# Mutations in a minibinder against an Acinetobacter gerneri DUF3828 protein

The starting design is an 85-residue helical minibinder that lies across strands and loops of its target, a DUF3828 domain-containing protein from Acinetobacter gerneri.

Target sequence: MKKIFLGFAVVISSLSSHAAPNTCFKSSQDLVKTLYKNYPLNIDAKDISSQKPAILTQYFSKKLVDLLIKDQKCAAKIQGECNLGFNILSNAQDEPEDSQIKILQASPKVVTVKINFQPSAQFIDFVMQQQQECYLIDDIKYDDHDSLRKILSQK

Starting binder: SEAEALAELFALREILKALNRDLREMYRVIGRGDPDLQNIKELLRQVANLPDDEDFASAEALLEEIAALVDAKRAENGIPPSPYR

In silico complex, binder last:
Amino acid sequence: MKKIFLGFAVVISSLSSHAAPNTCFKSSQDLVKTLYKNYPLNIDAKDISSQKPAILTQYFSKKLVDLLIKDQKCAAKIQGECNLGFNILSNAQDEPEDSQIKILQASPKVVTVKINFQPSAQFIDFVMQQQQECYLIDDIKYDDHDSLRKILSQK
Amino acid sequence: SEAEALAELFALREILKALNRDLREMYRVIGRGDPDLQNIKELLRQVANLPDDEDFASAEALLEEIAALVDAKRAENGIPPSPYR
């Protein structure tokens, strides 16, 4: 039965067992640095908000993961955009070019970044949650509209 | 110094946040297509894009001009003064 043995089940199992390294971030700054390293702001990069739960739970609190998955399901159902129409790490609707990311301040509660990409700049606050000495992102605050958590909680 | 530049950048950011919140309310009441609101949004974007080592006094002066435009437009449309400034 060649059709059944064509590797899809094995590949699915392997993908399910491949967790990213650093599943426990002991530093809020390291979480944010790793996030932009793995999901850089360029045309070829994957969008973190579209990733499967196993990846999302490495970076985001359970409550925020549940909201992200709800939006993914809504977008798939309508074959379009639900509440998210922008890259959550850049606050941009289009792929940014020549972006420069600078962590301005990092604390146990908030990491603030400034992203410069012509012709605009963005300030983004990552609201941190600490669970059993591991940091997770519980919300993302933007200067020009509602926070990610508030946006994702709308109908 | 770097510490002074960072403090000035955060102070600028707080003013920008307040003005963007004012503009968001104006969009709700007046509409996003209003040419004065489009001009205010563009001016706010220009200030936000100033280099980190830009003259803070120049950025502050531009923000004061933008705030005056915001306050005038709000008054023309019966919108109360900003609760954020």

Helix 1 supplies most of the interface. Its Leu6 and Leu9 rest against target Leu104, and Phe10 against target Gln105 and Thr112. Binder Arg13 lies on target Phe123 and forms salt bridges with Asp125 and Asp143. Further along, Lys17 touches target Asp143, and Arg24 hydrogen-bonds to the Asp144 backbone. From helix 2, Asn49 hydrogen-bonds to the backbone of target Pro119 and Ser120. Throughout, residues numbered above 100 are the target's, and the rest are the binder's.

All structures and effects on binding are computed, reflecting a prediction model's assessment of the interface rather than measurement. Each variant is built on and compared with the parent sequence, the best design up to that point.

1. With Leu9→Tyr and Arg13→Phe in helix 1, predicted binding is reduced. The variant cannot be placed reliably, so its contacts are unknown. Phenylalanine cannot replace the salt bridges to Asp125 and Asp143, a plausible cost, although the tyrosine may contribute.

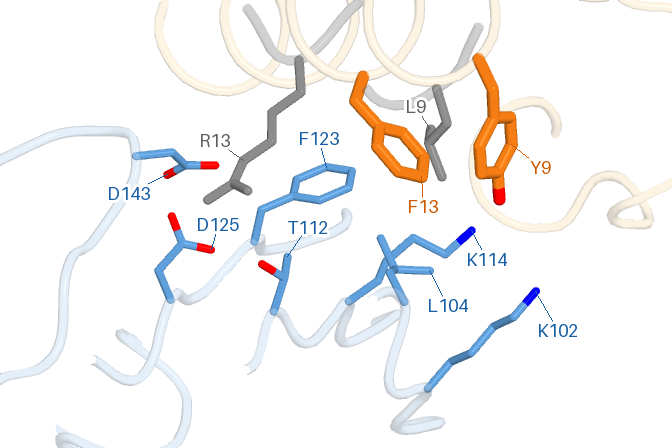
Leu9→Tyr and Arg13→Phe near Leu104, Phe123, Asp125 and Asp143, with old side chains gray, new ones orange and target residues blue. Each close-up shows one of several predicted models, with close polar atoms joined by dashes; a bond that most other predictions lack is treated as absent in the text.

2. Phe10→Ala with Arg24→Met is expected to reduce affinity. No dependable pose emerges. Alanine removes the ring that covers Gln105 and Thr112, and methionine lacks a side-chain donor for the Asp144 backbone, so either could be responsible.

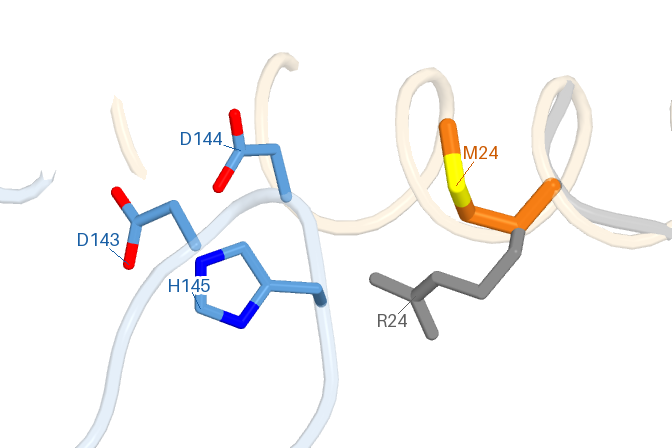
Arg24→Met, overlaid on the parent's pose beside target Asp143, Asp144 and His145.

3. Phe10→Ile alone weakens the modelled interaction and leaves the binder's position uncertain. Hydrophobicity seems insufficient here: a smaller, β-branched side chain probably covers Gln105 and Thr112 less well than a flat ring.

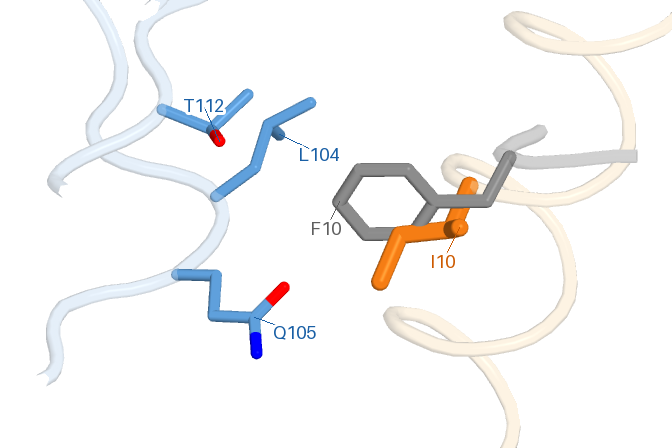
Phe10→Ile with target Leu104, Gln105 and Thr112.

4. When Arg13→Phe is paired with Asn49→Val, the modelled interface deteriorates. There is no trustworthy complex to inspect, but both mutations remove polar groups that have partners: the aspartates for Arg13, and the Pro119–Ser120 backbone for Asn49.

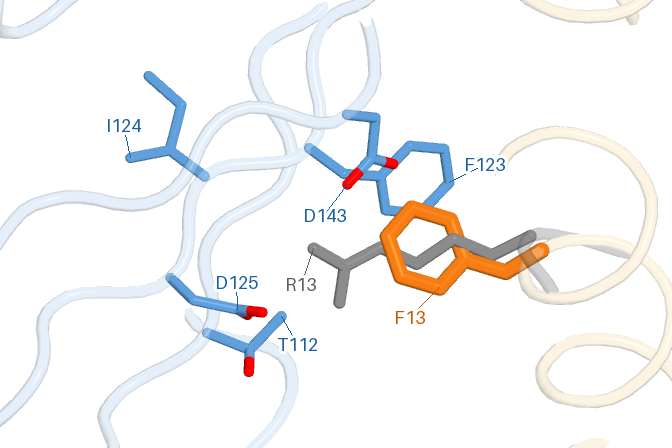
Arg13→Phe, superimposed on the parent's pose near target Phe123, Asp125 and Asp143.

5. Leu9→Phe by itself reduces predicted binding. Leucine contacts Leu104, and the larger ring may fit poorly as this parent sits, though the variant's placement is too uncertain to show a clash.

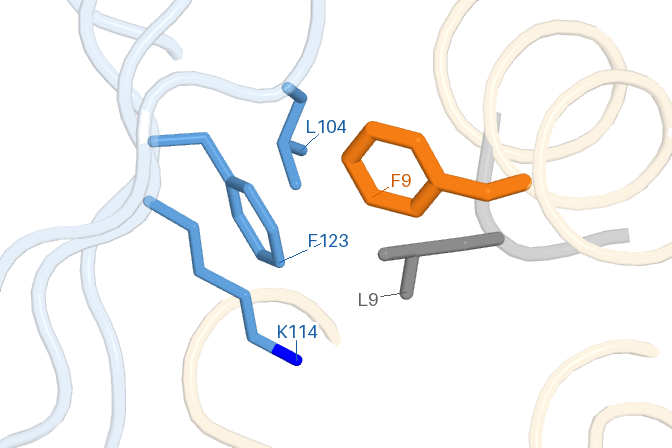
Leu9→Phe with target Leu104, Lys114 and Phe123.

6. With Leu9→Glu, the modelled interaction gets weaker, and no clear binding mode appears. A carboxylate facing Leu104 would presumably shed water without gaining a polar partner from that side chain.

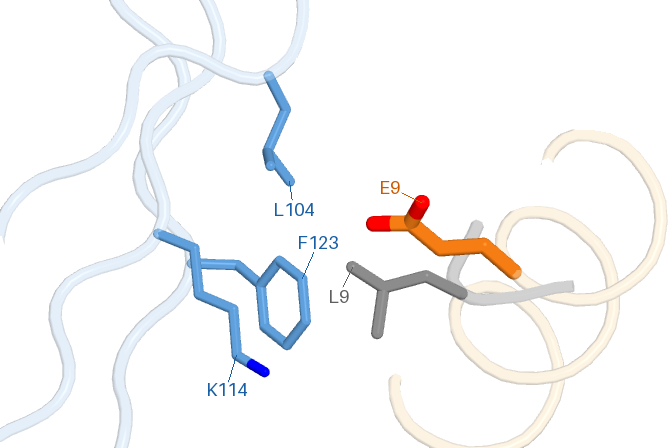
Leu9→Glu, laid onto the parent's pose by target Leu104, Lys114 and Phe123.

7. Asn20→Met and Arg24→Lys, both in helix 1, are expected to reduce affinity. The docking is unresolved. Asn20 has no consistent target contact to lose, while lysine may reach the Asp144 backbone less well than arginine, but the two effects cannot be separated.

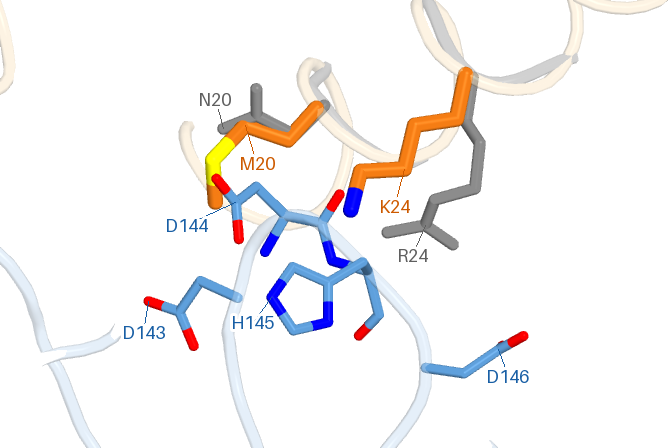
Asn20→Met and Arg24→Lys, overlaid on the parent's pose along target Asp143 to Asp146.

8. Combining Leu6→Phe with Arg13→Lys reduces predicted binding and gives no reliable geometry. Lysine keeps the charge but lacks the broad guanidinium group suited to engaging Asp125 and Asp143 together. Extra bulk against Leu104 could also matter.

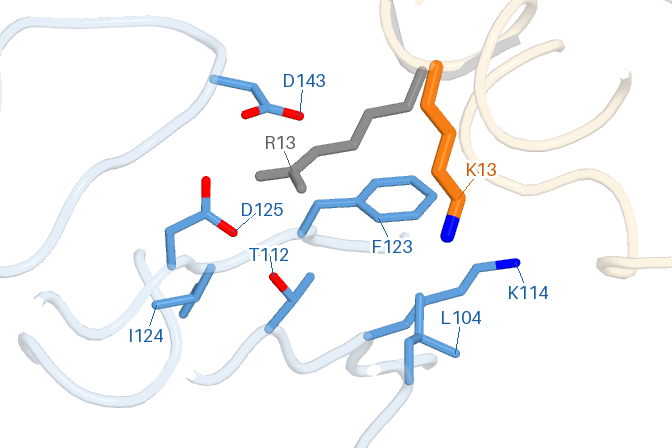
Arg13→Lys, superimposed on the parent's pose near target Phe123, Asp125 and Asp143.

9. With Phe10→Trp, the modelled interface deteriorates, and the binder has no settled position. Since isoleucine also fares worse, the surface at Gln105 and Thr112 seems to prefer phenylalanine's size and shape.

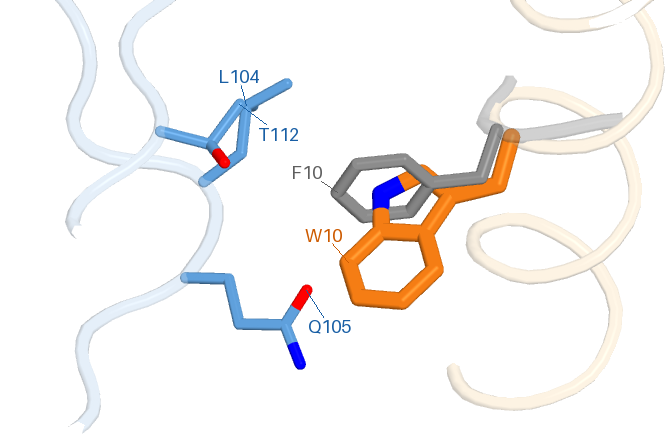
Phe10→Trp, laid onto the parent's pose by target Leu104, Gln105 and Thr112.

10. Leu9→Phe together with Val70→Ile weakens the modelled interaction. Val70, in helix 3, makes no regular contact with the target. Enlarging it does not offset the change facing Leu104, and the pose remains doubtful.

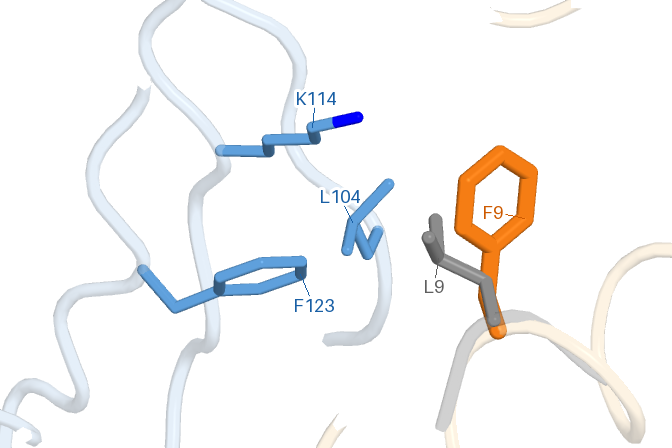
Leu9→Phe, overlaid on the parent's pose near target Leu104 and Phe123.

11. Arg24→Lys with Pro81→Arg is expected to reduce affinity. Pro81 is a loop residue without a stable target partner, and the new complex is poorly defined. Disturbing Arg24's hydrogen bond to Asp144 is again a suspect, but is not tested in isolation.

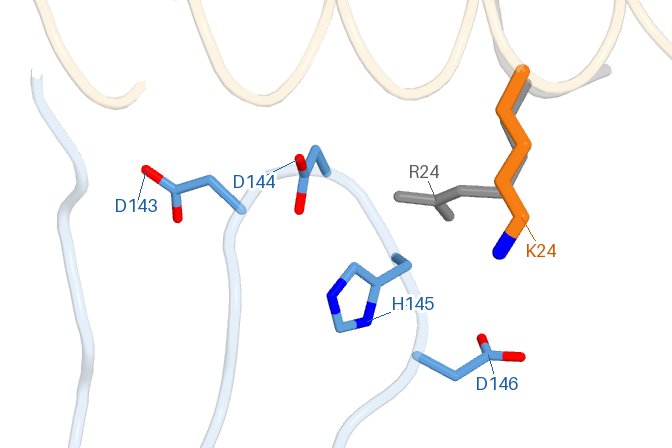
Arg24→Lys with target Asp143, Asp144, His145 and Asp146.

12. Pro51→Leu, in helix 2, makes the modelled interaction much stronger. Proline has no lasting target contact, whereas leucine sits against Phe123. Leucine also restores a backbone NH, so it may steady the helix while adding hydrophobic contact. The binder shifts: Lys17 gains salt bridges to Asp125 and Asp143, Asn20 hydrogen-bonds to the Asp143 backbone, and Leu9 leaves Leu104 for Phe123. This variant becomes the parent sequence.

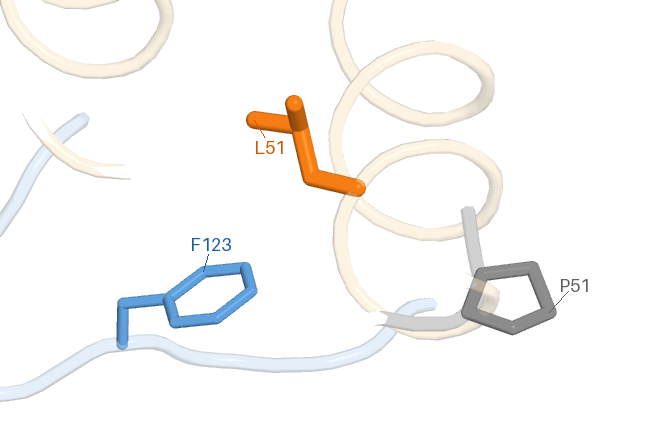
Pro51→Leu beside target Phe123, with the old binder laid onto the new pose.

13. With Arg24→Thr and Leu51→Val, predicted binding is sharply reduced, and the pose becomes uncertain. In the parent, Arg24 bonds to the Asp144 backbone, leans on His145 and pairs with Asp146. Threonine is short and neutral, and valine may fall short of Phe123, so both could contribute.

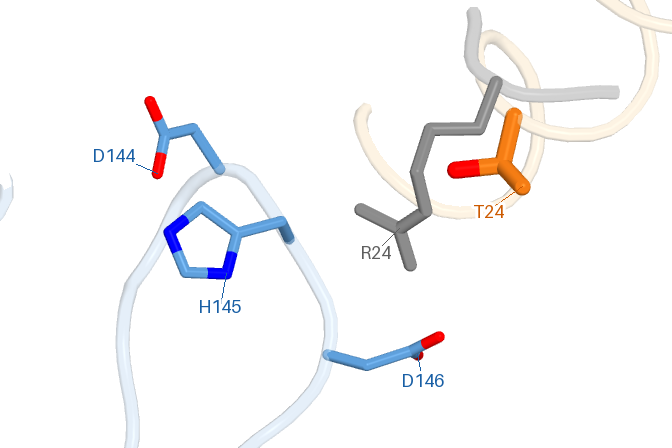
Arg24→Thr, superimposed on the parent's pose by target Asp144, His145 and Asp146.

14. Asn49→Phe is expected to reduce affinity greatly. In this parent, asparagine hydrogen-bonds to the backbone of Pro119 and Ala121. The ring touches Pro119 and Ser120 but cannot make those bonds, suggesting that this loop needs a polar partner more than added bulk.

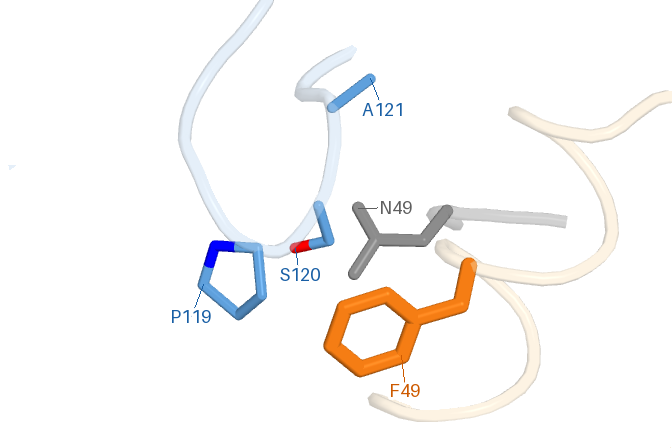
Asn49→Phe with target Pro119, Ser120 and Ala121.

15. With Asp52→Gln in helix 2, the modelled interface deteriorates markedly. Aspartate has both a salt bridge and a backbone hydrogen bond with Lys114. Glutamine stays against Lys114 and Ala121 but loses both polar links, and its new hydrogen bond to Asn116 apparently does not compensate.

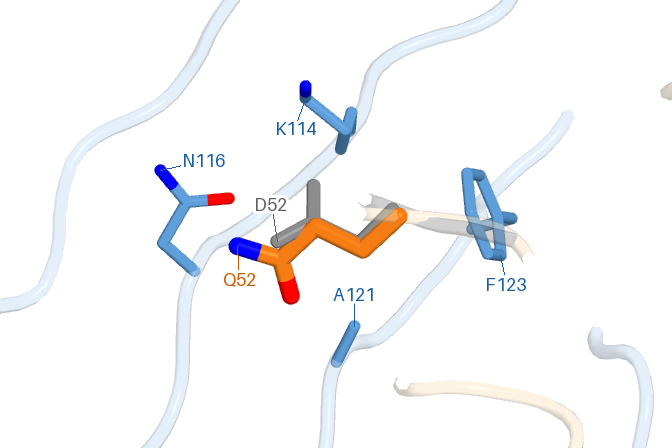
Asp52→Gln with target Lys114, Asn116, Ala121 and Phe123.

16. Leu9→Tyr plus Lys17→Tyr makes the modelled interaction far weaker, with no convincing placement. One mutation adds a bulky phenol near Phe123, and the other removes the charge that pairs with Asp125 and Asp143. Either might explain the loss.

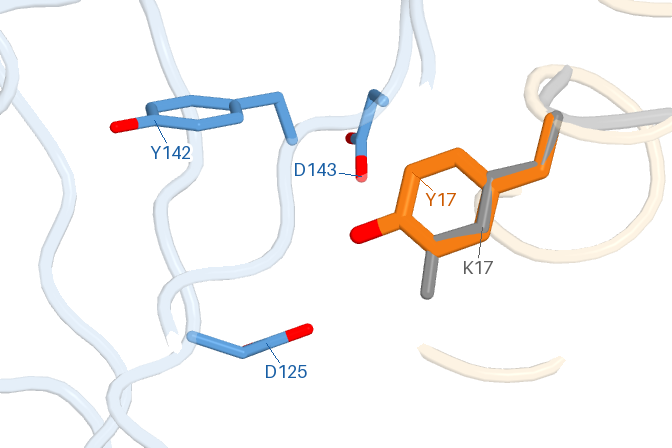
Lys17→Tyr, overlaid on the parent's pose near target Asp125, Tyr142 and Asp143.

17. Leu9→Phe, made on the current parent, improves predicted binding. Leucine reaches only Phe123, while the ring spans Phe123 and Leu104. Arg13 and Asn20 gain close contact with Asp143, although Lys17 loses its salt bridges. The same mutation is unfavorable in variant 5, which differs only by having Pro51, so the shift that accompanies Leu51 probably makes room for the ring. Phe9 is carried forward.

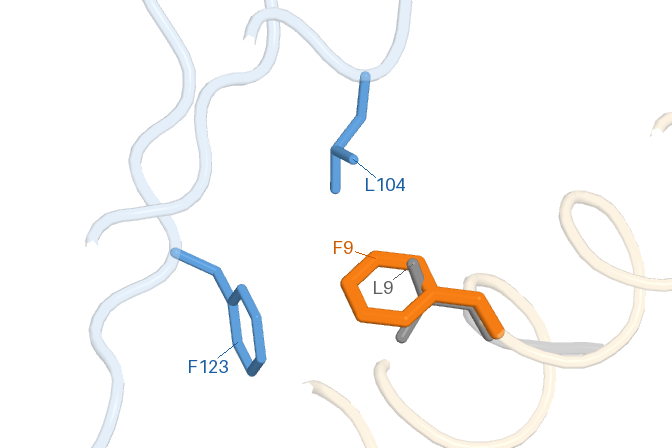
Leu9→Phe with target Leu104 and Phe123.

18. Lys17→Tyr alone is expected to reduce affinity substantially, and the binder no longer docks with any certainty. In this parent Lys17 merely touches Asp143, so its contacts do not explain so large an effect. Its charge may still complement the acidic surface, or the ring may not fit.

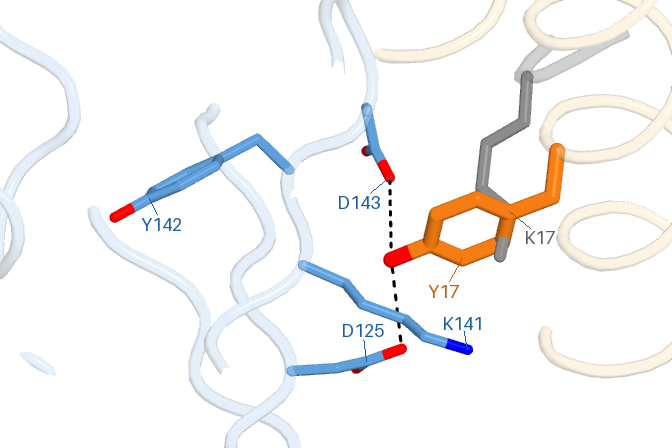
Lys17→Tyr with target Asp125, Lys141, Tyr142 and Asp143.

19. With Leu16→Arg in helix 1 and Asp52→Ala, the modelled interface improves. Leu16 only grazes Asp143, whereas arginine forms a salt bridge with it. Ala52 gives up the Lys114 salt bridge and the Ala121 contact, but keeps the backbone hydrogen bond to Lys114 and meets Phe123. Asn20 loses its packing against Asp143. Neither mutation can be credited alone, though comparison with Gln52 hints that the backbone bond matters more than the charge. Both are kept.

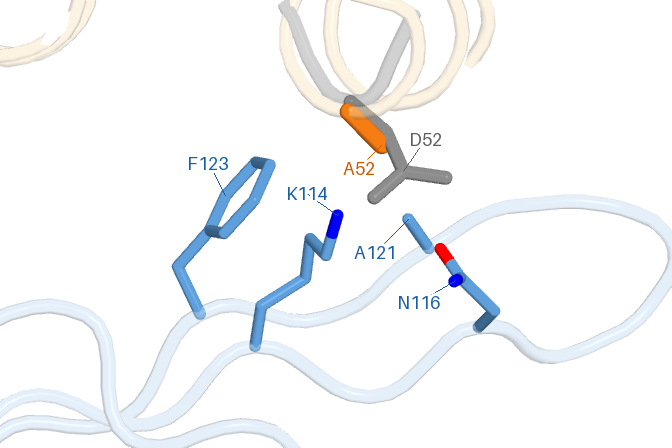
Asp52→Ala with target Lys114, Asn116, Ala121 and Phe123.

Variant 19 is the best design overall, carrying Leu9→Phe, Leu16→Arg, Pro51→Leu and Asp52→Ala. Its interface is confidently modelled, and predicted binding is much improved over the start.

Final binder: SEAEALAEFFALREIRKALNRDLREMYRVIGRGDPDLQNIKELLRQVANLLADEDFASAEALLEEIAALVDAKRAENGIPPSPYR

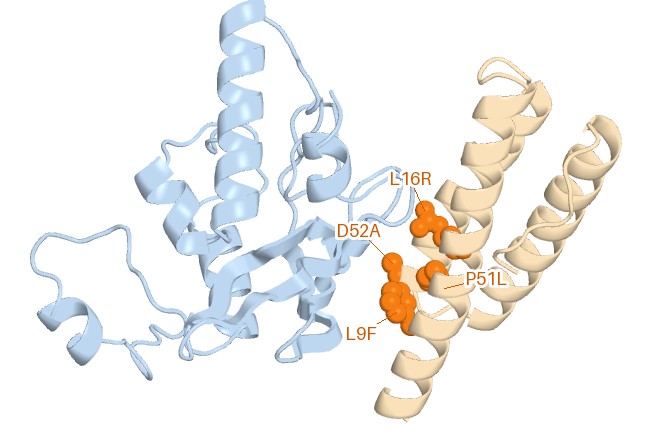
The final complex, with the target pale blue, the binder pale orange and side chains that differ from the start as orange spheres.

Against this target, the predictions favor hydrophobic cover for Phe123 and Leu104. That means leucine at binder position 51 and, once it is present, phenylalanine at 9, with Phe10 lying over Gln105 and Thr112. They also favor a basic face on helix 1 opposite the target's aspartates: Arg13 for Asp125 and Asp143, Arg16 and Lys17 beside Asp143, and Arg24 for Asp146, although the evidence for the arginines comes from paired mutations. Hydrogen bonds complete the interface, from Asn20 and Asn49 to loop backbones and through the backbone link between Ala52 and Lys114.

The predictions argue against proline at 51, aromatic rings in place of Lys17 or Asn49, glutamine at 52, and smaller or larger replacements for Phe10. Glutamate at 9 is disfavored too, though it is tried only on the starting design, and that position shows how a side chain's value can change when the binder shifts.